# Side-chain swaps in a minibinder against a Mesorhizobium response regulator

The target was a response regulator receiver domain-containing protein from Mesorhizobium.

Target sequence: MYSVVLADDHPLLLRGLQGVLKAAPDFNVLAATASGVQALSLISDLRPDLAVLDVSMPNVGGLAIQRTVLKERLPVKVIFLTASLTGRQIADAISMGVWGILLKEYATEVLLDCMRQVASGEKWLPPELVARATSAGPCP

Starting binder: PPSEEERKAIRLGRLVMERLEGSPLARIVRLIFEGAYLLGEPVTFEELAEELREQAEEYGREAVEAVEELIREVQ

Structure prediction before any mutation:
Amino acid sequence: MYSVVLADDHPLLLRGLQGVLKAAPDFNVLAATASGVQALSLISDLRPDLAVLDVSMPNVGGLAIQRTVLKERLPVKVIFLTASLTGRQIADAISMGVWGILLKEYATEVLLDCMRQVASGEKWLPPELVARATSAGPCP
Amino acid sequence: PPSEEERKAIRLGRLVMERLEGSPLARIVRLIFEGAYLLGEPVTFEELAEELREQAEEYGREAVEAVEELIREVQ
Repeated sequence: MYSVVLADDHPLLLRGLQGVLKAAPDFNVLAATASGVQALSLISDLRPDLAVLDVSMPNVGGLAIQRTVLKERLPVKVIFLTASLTGRQIADAISMGVWGILLKEYATEVLLDCMRQVASGEKWLPPELVARATSAGPCP
Repeated sequence: PPSEEERKAIRLGRLVMERLEGSPLARIVRLIFEGAYLLGEPVTFEELAEELREQAEEYGREAVEAVEELIREVQ
């Protein structure tokens, strides 16, 4: 049983994600929040095994949370679940040691597999996203 | 037999996958409905339309308008 904090500022998507995880007996969602500020506080206080975070939250986004996790050496493994990322954002996430990157549109298909792999100690970094970070320049 | 609301939701899911094939929004709409049902807190079409309008910049206004039209069609 692995503990999880969810954060995404889209309330219905957050409800959808909670439902997907409720059907999975190996995960226990400790909290779900629409606020990046609250998500950071919950991660610090509850010390979950995993955090599944949207990058694009107002005020405190997923990258800022990961930066704090790294700086404060919090034990959580962070997975980004996002609608889109620029190559620069992907490169930043990888350099800060994020454990997984996943597009929201594929969550029903692979989110649980991603979380299981990360919980087991293996990163989930799709090769196509890594390629965008290392080879793609700014779009014209 | 499924309720009237369940029939509408099933039809919306089919139309979204048929008419917005390849759109990330189609899969996100499915995630929302399926997950909320599993949670025991099903989503209404009014709630879906409201969230999509608030997030139109993230999802794309054209795609959001297309889903809103499909919602009206299944009502």

Nothing was measured at the bench: all structures and effects on binding are a model's predictions.

## Lysine in place of Glu58 and Tyr59

This mutant was far less likely to bind than the starting design, by the model. On the binder's third helix, Glu58 had hydrogen-bonded to the target's His10 and formed a salt bridge with its Lys104. Lys58 lost both and put one positive charge near another. Lys59 traded tyrosine's contact with His10 for a salt bridge to the target's Glu105, apparently too little compensation.

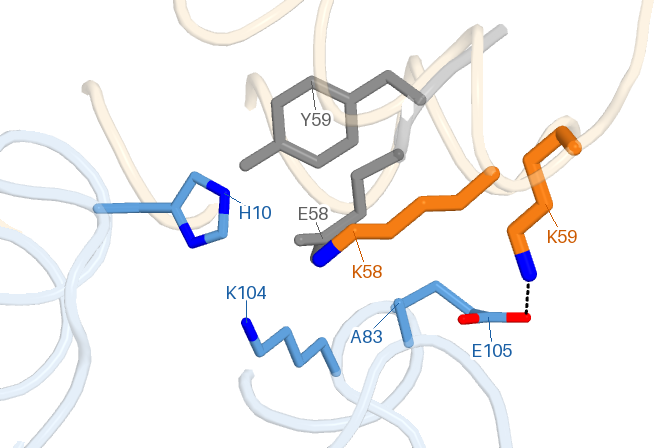
Lysine at binder positions 58 and 59 near target His10, Ala83, Lys104 and Glu105, with old side chains gray, new ones orange and target residues blue. Only one of the repeated predictions is pictured each time, with dashes for its possible hydrogen bonds; only those that persist from model to model count as bonds in the text.

## Leucine in place of Gln55, asparagine in place of Glu58

These swaps were predicted to strengthen binding greatly, and the mutant became the parent. Both third-helix positions gave up hydrogen bonds to the target's His10, and position 58 lost its salt bridge. Leu55 still lay against His10, while Asn58 and now Tyr59 touched the target's Ala83. Burying polar groups costs them their water, so a less polar surface may have suited this patch, though neither swap was tested alone.

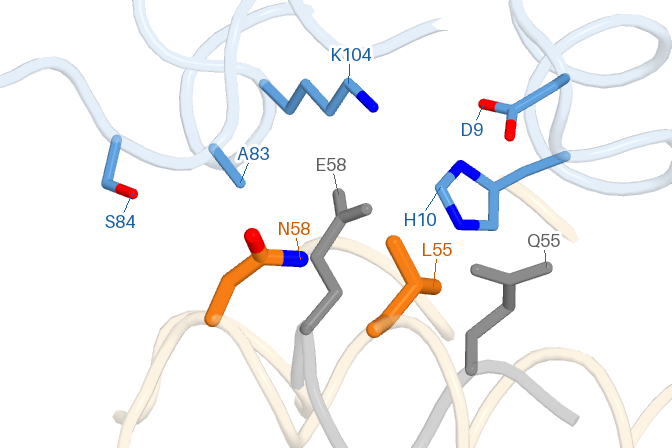
Leu55 and Asn58 near target His10, Ala83 and Lys104.

## Leucine in place of Arg27, glutamine in place of Glu51

The model rated this mutant less likely to bind than the parent. On the second helix, Leu27 lost arginine's contact with the target's Tyr106 and salt bridge to its Glu109. On the third, Glu51 had hydrogen-bonded to the backbone of target Leu12 and Leu13, but Gln51 held only Leu12. A carboxylate suits the exposed backbone NH groups at a helix's start, which an amide may have satisfied less well.

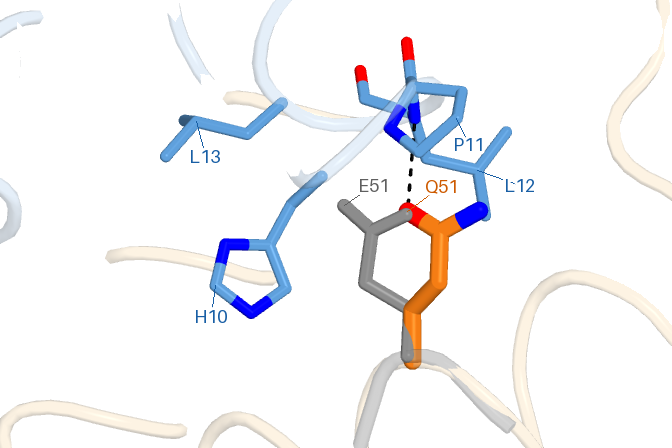
Gln51 beside target His10, Pro11, Leu12 and Leu13.

## Lysine in place of Arg27, tyrosine in place of Leu38

Predicted binding stayed about the same, and the parent was kept. Lys27 touched the target's Glu105 but lost Tyr106 and Glu109, while Tyr38, farther along the second helix, met target Gly19 as leucine had. Arginine's extra contacts thus looked dispensable, casting suspicion on Gln51 in the previous mutant.

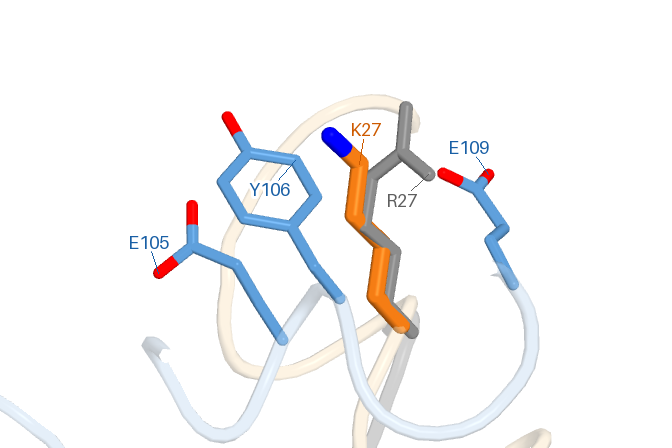
Lys27 near target Glu105, Tyr106 and Glu109.

## Lysine in place of Pro24 and Leu38

The mutant was about as likely to bind as the parent, by the model, and was set aside. Lys24 added a salt bridge to the target's Glu105, which proline had merely touched. Lys38 stayed against target Gly19, and its backbone hydrogen-bonded to Lys22. Exposed polar contacts compete with water, which may explain the lack of gain.

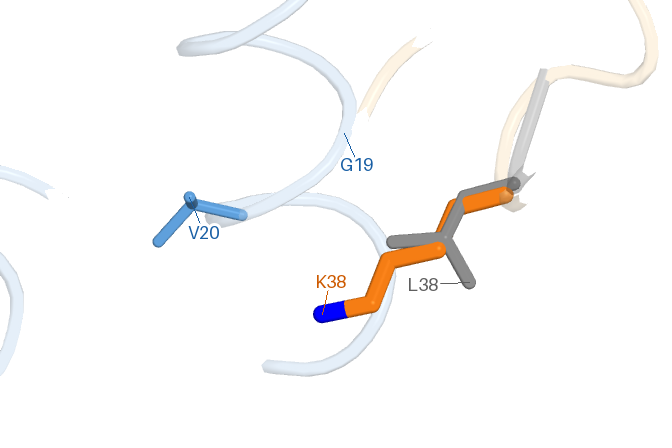
Lys38 near target Gly19 and Val20.

## Alanine in place of Val43, tryptophan in place of Glu54

This pair was predicted to weaken binding. Ala43, in the loop before the third helix, still touched the target's Leu12. Trp54 rested against its His10, which glutamate had only grazed. Less nonpolar cover or an awkwardly bulky ring could have been responsible; the contacts did not settle it.

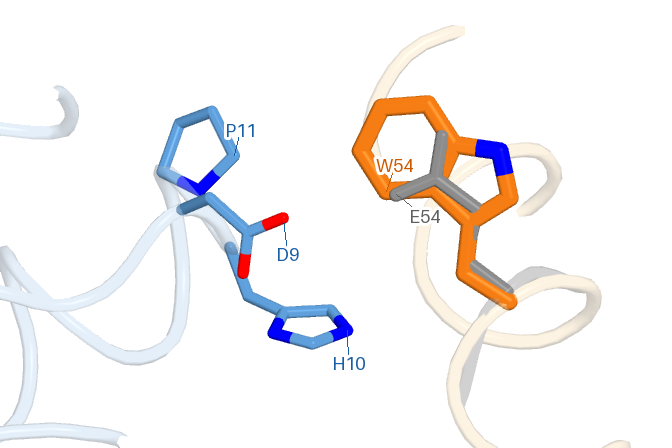
Trp54 near target Asp9, His10 and Pro11.

## Tyrosine in place of Arg27, glutamine in place of Gly35

The model saw no clear change in binding, so the parent stayed. Tyr27 kept only the target's Glu105. Where the second helix's Gly35 had skimmed the target, Gln35 reached Gly16, Gly19 and Val20 and hydrogen-bonded to Val20's backbone. Binder Leu31, Leu38 and Leu39 each lost some contact, perhaps cancelling that gain.

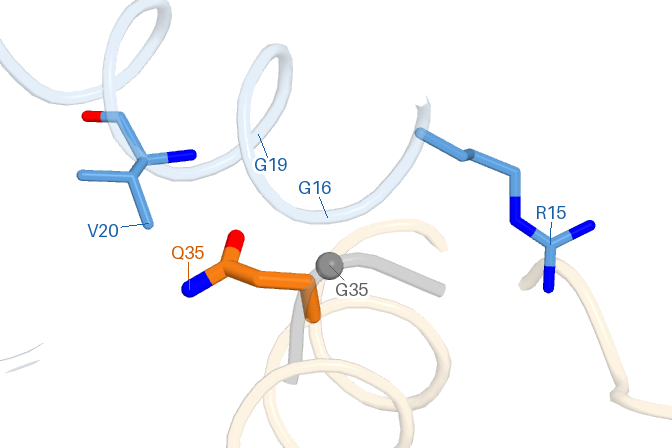
Gln35 near target Arg15, Gly16, Gly19 and Val20.

## Valine in place of Leu31, aspartate in place of Gly35

Binding was predicted to weaken sharply. Val31 kept leucine's contacts with the target's Leu13 and Gly16. Asp35 met the same target residues as Gln35 had, but brought a charge to that nonpolar surface without a hydrogen bond. The binder's Glu47 also lost its salt bridge to target Arg15. Burying the charge was plausibly costly, although valine, a poorer helix former, may have contributed.

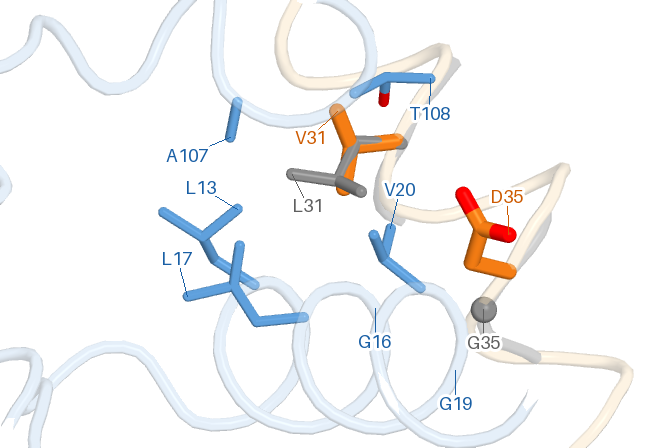
Val31 and Asp35 near target Leu13, Gly16, Gly19 and Val20.

## Arginine in place of Glu51, methionine in place of Leu55

By the model, this mutant was much less likely to bind. It could not be placed reliably on the target, so its contacts were unknown. A long, positive arginine would be a poor substitute for the carboxylate that had held the backbone of target Leu12 and Leu13. Methionine's effect beside target His10 could not be separated out.

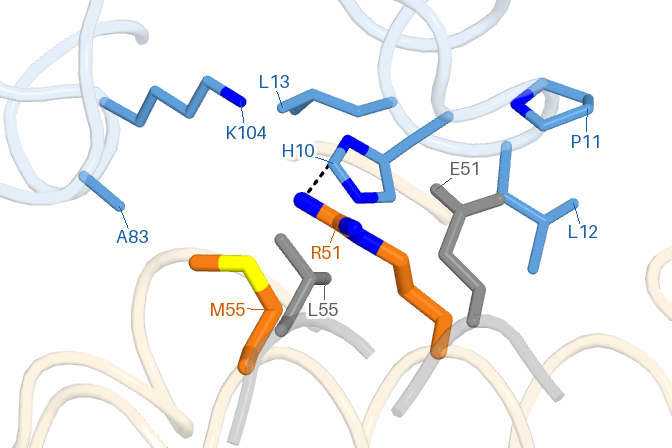
Arg51 and Met55 with target His10, Leu12 and Leu13.

## Phenylalanine in place of Leu39, lysine in place of Glu41

These swaps left predicted binding roughly level and were not kept. Phe39, at the second helix's end, stayed on the target's Arg15 and exchanged Gly19 for Gln18. In the following loop, Lys41 put a positive charge near Arg15, and the salt bridges from binder positions 41 and 47 disappeared. New hydrogen bonds from the binder's backbone to Arg15 may have compensated.

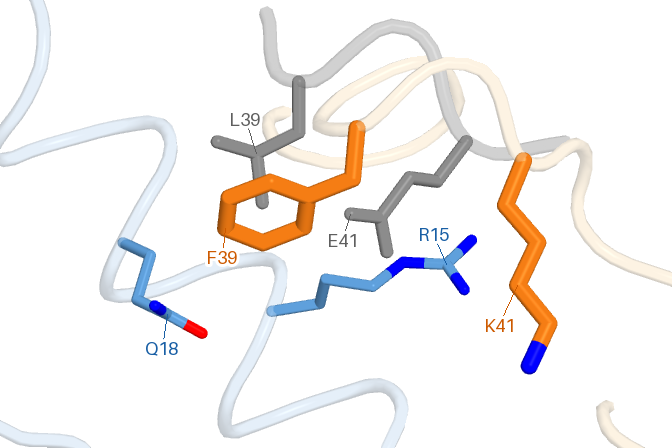
Phe39 and Lys41 near target Arg15 and Gln18, with the old binder laid onto the new pose.

## Histidine in place of Asn58, lysine in place of Tyr59

A large loss of binding was predicted. His58 touched the target's Ala83 as asparagine had. Lys59 replaced tyrosine's contact there with a backbone hydrogen bond and formed a salt bridge to target Glu105. Both mutants carrying Lys59 fared badly despite that bridge, suggesting that the aromatic ring mattered, though position 58 changed each time too.

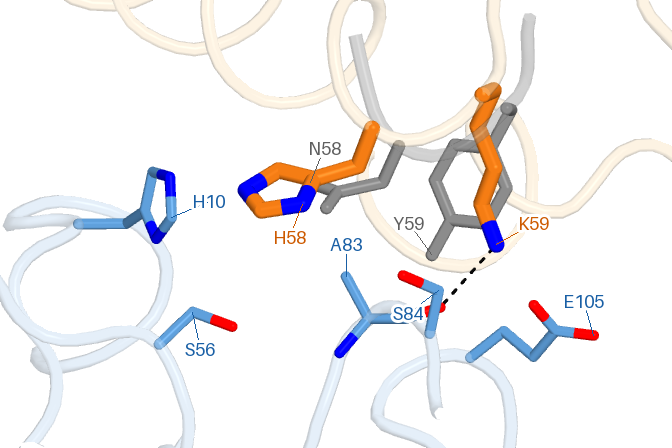
His58 and Lys59 near target His10, Ala83 and Glu105.

## Alanine in place of Leu38, aspartate in place of Glu47

This mutant was more likely to bind, by the model, and became the new parent. Ala38 left the target's Gly19, while its backbone hydrogen-bonded to Lys22. On the third helix, the shorter Asp47 lost the salt bridge to target Arg15 and only brushed Leu12. These mostly reduced contacts did not explain the improvement.

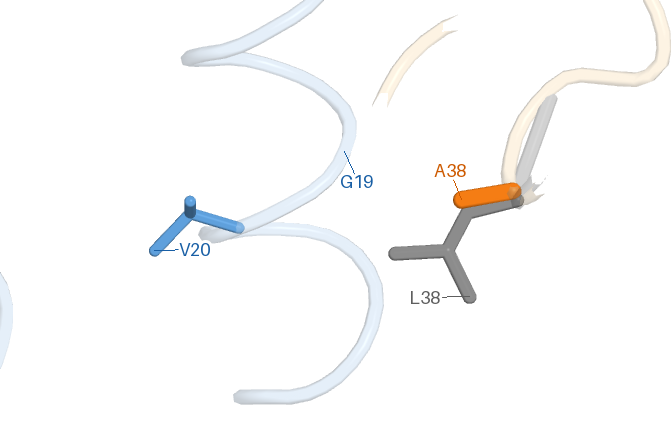
Ala38 near target Gly19 and Val20.

## Isoleucine in place of Val43 and valine in place of Ile71

Predicted binding hardly moved, and the parent stood. Ile43 grazed the target's Leu12, as valine had, and also Arg15. Position 71, on the fourth helix, made no lasting target contact with either residue. Both were conservative swaps at or beyond the interface's edge.

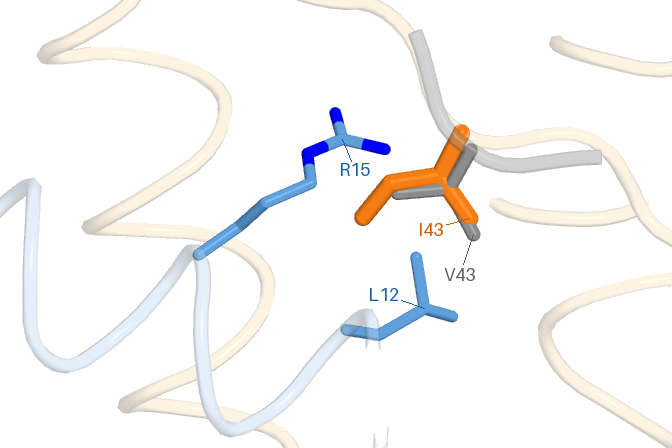
Ile43 near target Leu12 and Arg15.

## Leucine in place of Pro2, methionine in place of Ala36

The model judged binding essentially unchanged, and neither swap was retained. Position 2, in the N-terminal loop, stayed clear of the target. On the second helix, Met36 reached the target's Arg15, which alanine had not steadily touched, but the added contact brought no evident benefit.

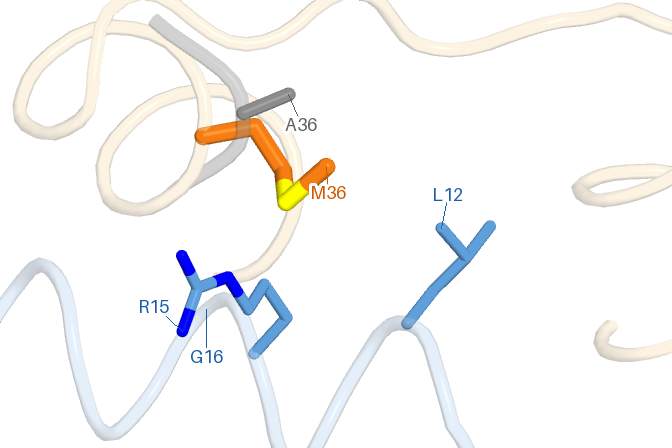
Met36 near target Leu12, Arg15 and Gly16.

## Valine in place of Leu31, isoleucine in place of Glu41

These swaps were predicted to weaken binding. Val31 kept the target's Gly16 and added Leu13 and Thr108. Ile41 touched target Arg15 but could not form glutamate's salt bridge, a loss that may have mattered more with Glu47 already shortened. Val31 was also suspect, since both mutants carrying it fell behind.

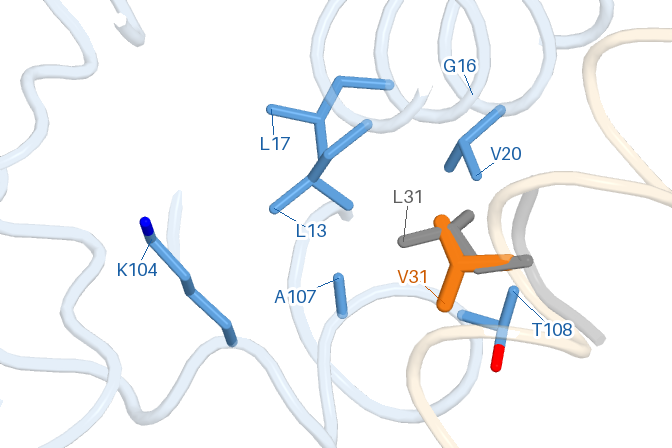
Val31 near target Leu13, Gly16 and Thr108.

## Methionine in place of Ala36, serine in place of Glu54

The mutant was about as likely to bind as the parent, by the model, and was not adopted. Met36 again reached the target's Arg15, and Ser54 hydrogen-bonded to His10, where glutamate had simply rested. Position 54 seemed to accept a small polar residue.

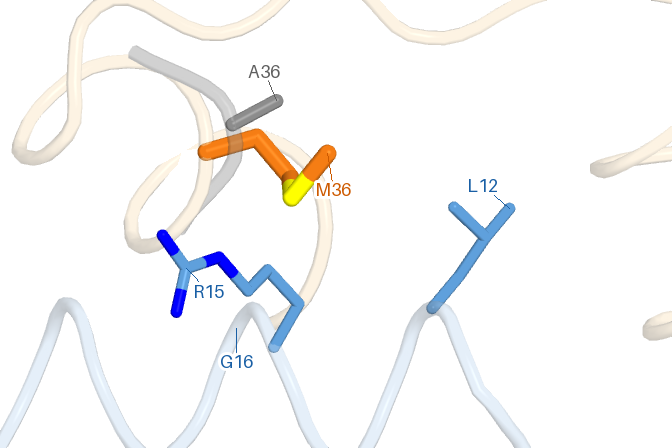
Met36 beside target Leu12, Arg15 and Gly16.

## Asparagine in place of Ala38, isoleucine in place of Glu51

The model made this mutant far less likely to bind. Asn38 kept the backbone bond to the target's Lys22 and added a hydrogen bond to Gly19's backbone. Ile51 touched target His10, Leu12 and Leu13 but could not bond to their backbone, and binder Leu48 and Leu55 lost their contacts. Since position 38 had tolerated varied residues, losing Glu51 was the likelier cause.

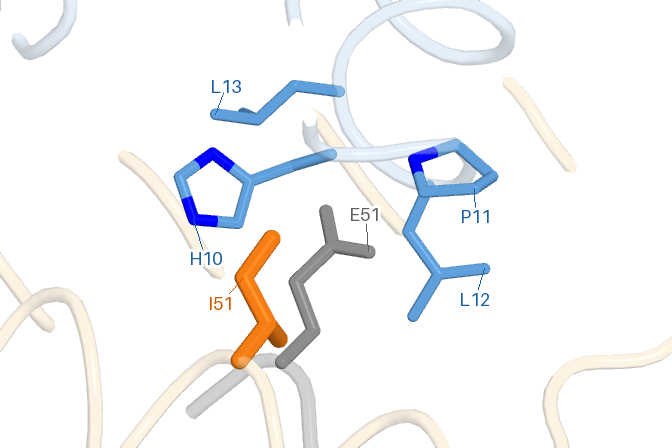
Ile51 beside target His10, Pro11, Leu12 and Leu13.

## The final design

The best design carried leucine in place of Gln55, asparagine in place of Glu58, alanine in place of Leu38 and aspartate in place of Glu47. By the model, it was far more likely to bind than the starting design, and its interface was confidently predicted.

Final binder: PPSEEERKAIRLGRLVMERLEGSPLARIVRLIFEGAYALGEPVTFEDLAEELRELAENYGREAVEAVEELIREVQ

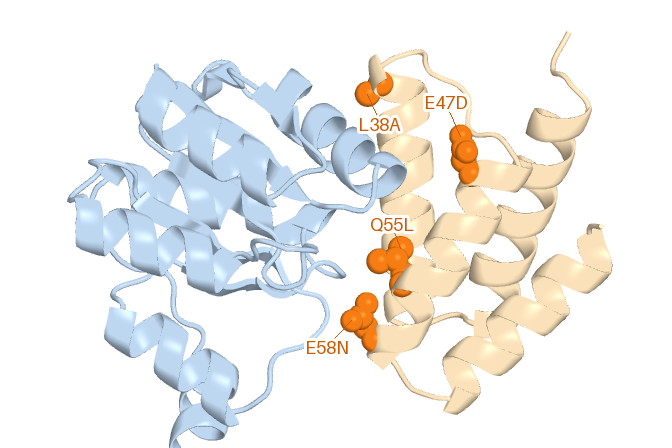
The final complex, with the target pale blue, the binder pale orange and side chains that differ from the start as orange spheres.

## What this target wants from a binder

The predictions favor glutamate at binder position 51, bonded to the backbone of target Leu12 and Leu13; every mutant replacing it fared worse. Nearby, they favor Leu55 against the target's His10, with neutral Asn58 and aromatic Tyr59 against its Ala83. Binder Ile28, Leu31, Ile32 and Leu48 supplied nonpolar cover for target Leu12, Leu13 and Gly16, while Glu41 paired with Arg15. Small Ala38 with Asp47 was favored as a pair, although positions 27 and 38 tolerated variety.

The predictions argue against lysine at 59, aspartate at 35 and valine at 31, and against combining Ala43 with Trp54. Extra salt bridges to the target's Glu105 brought no evident reward. Because swaps always came in pairs, each single-residue preference remains an inference.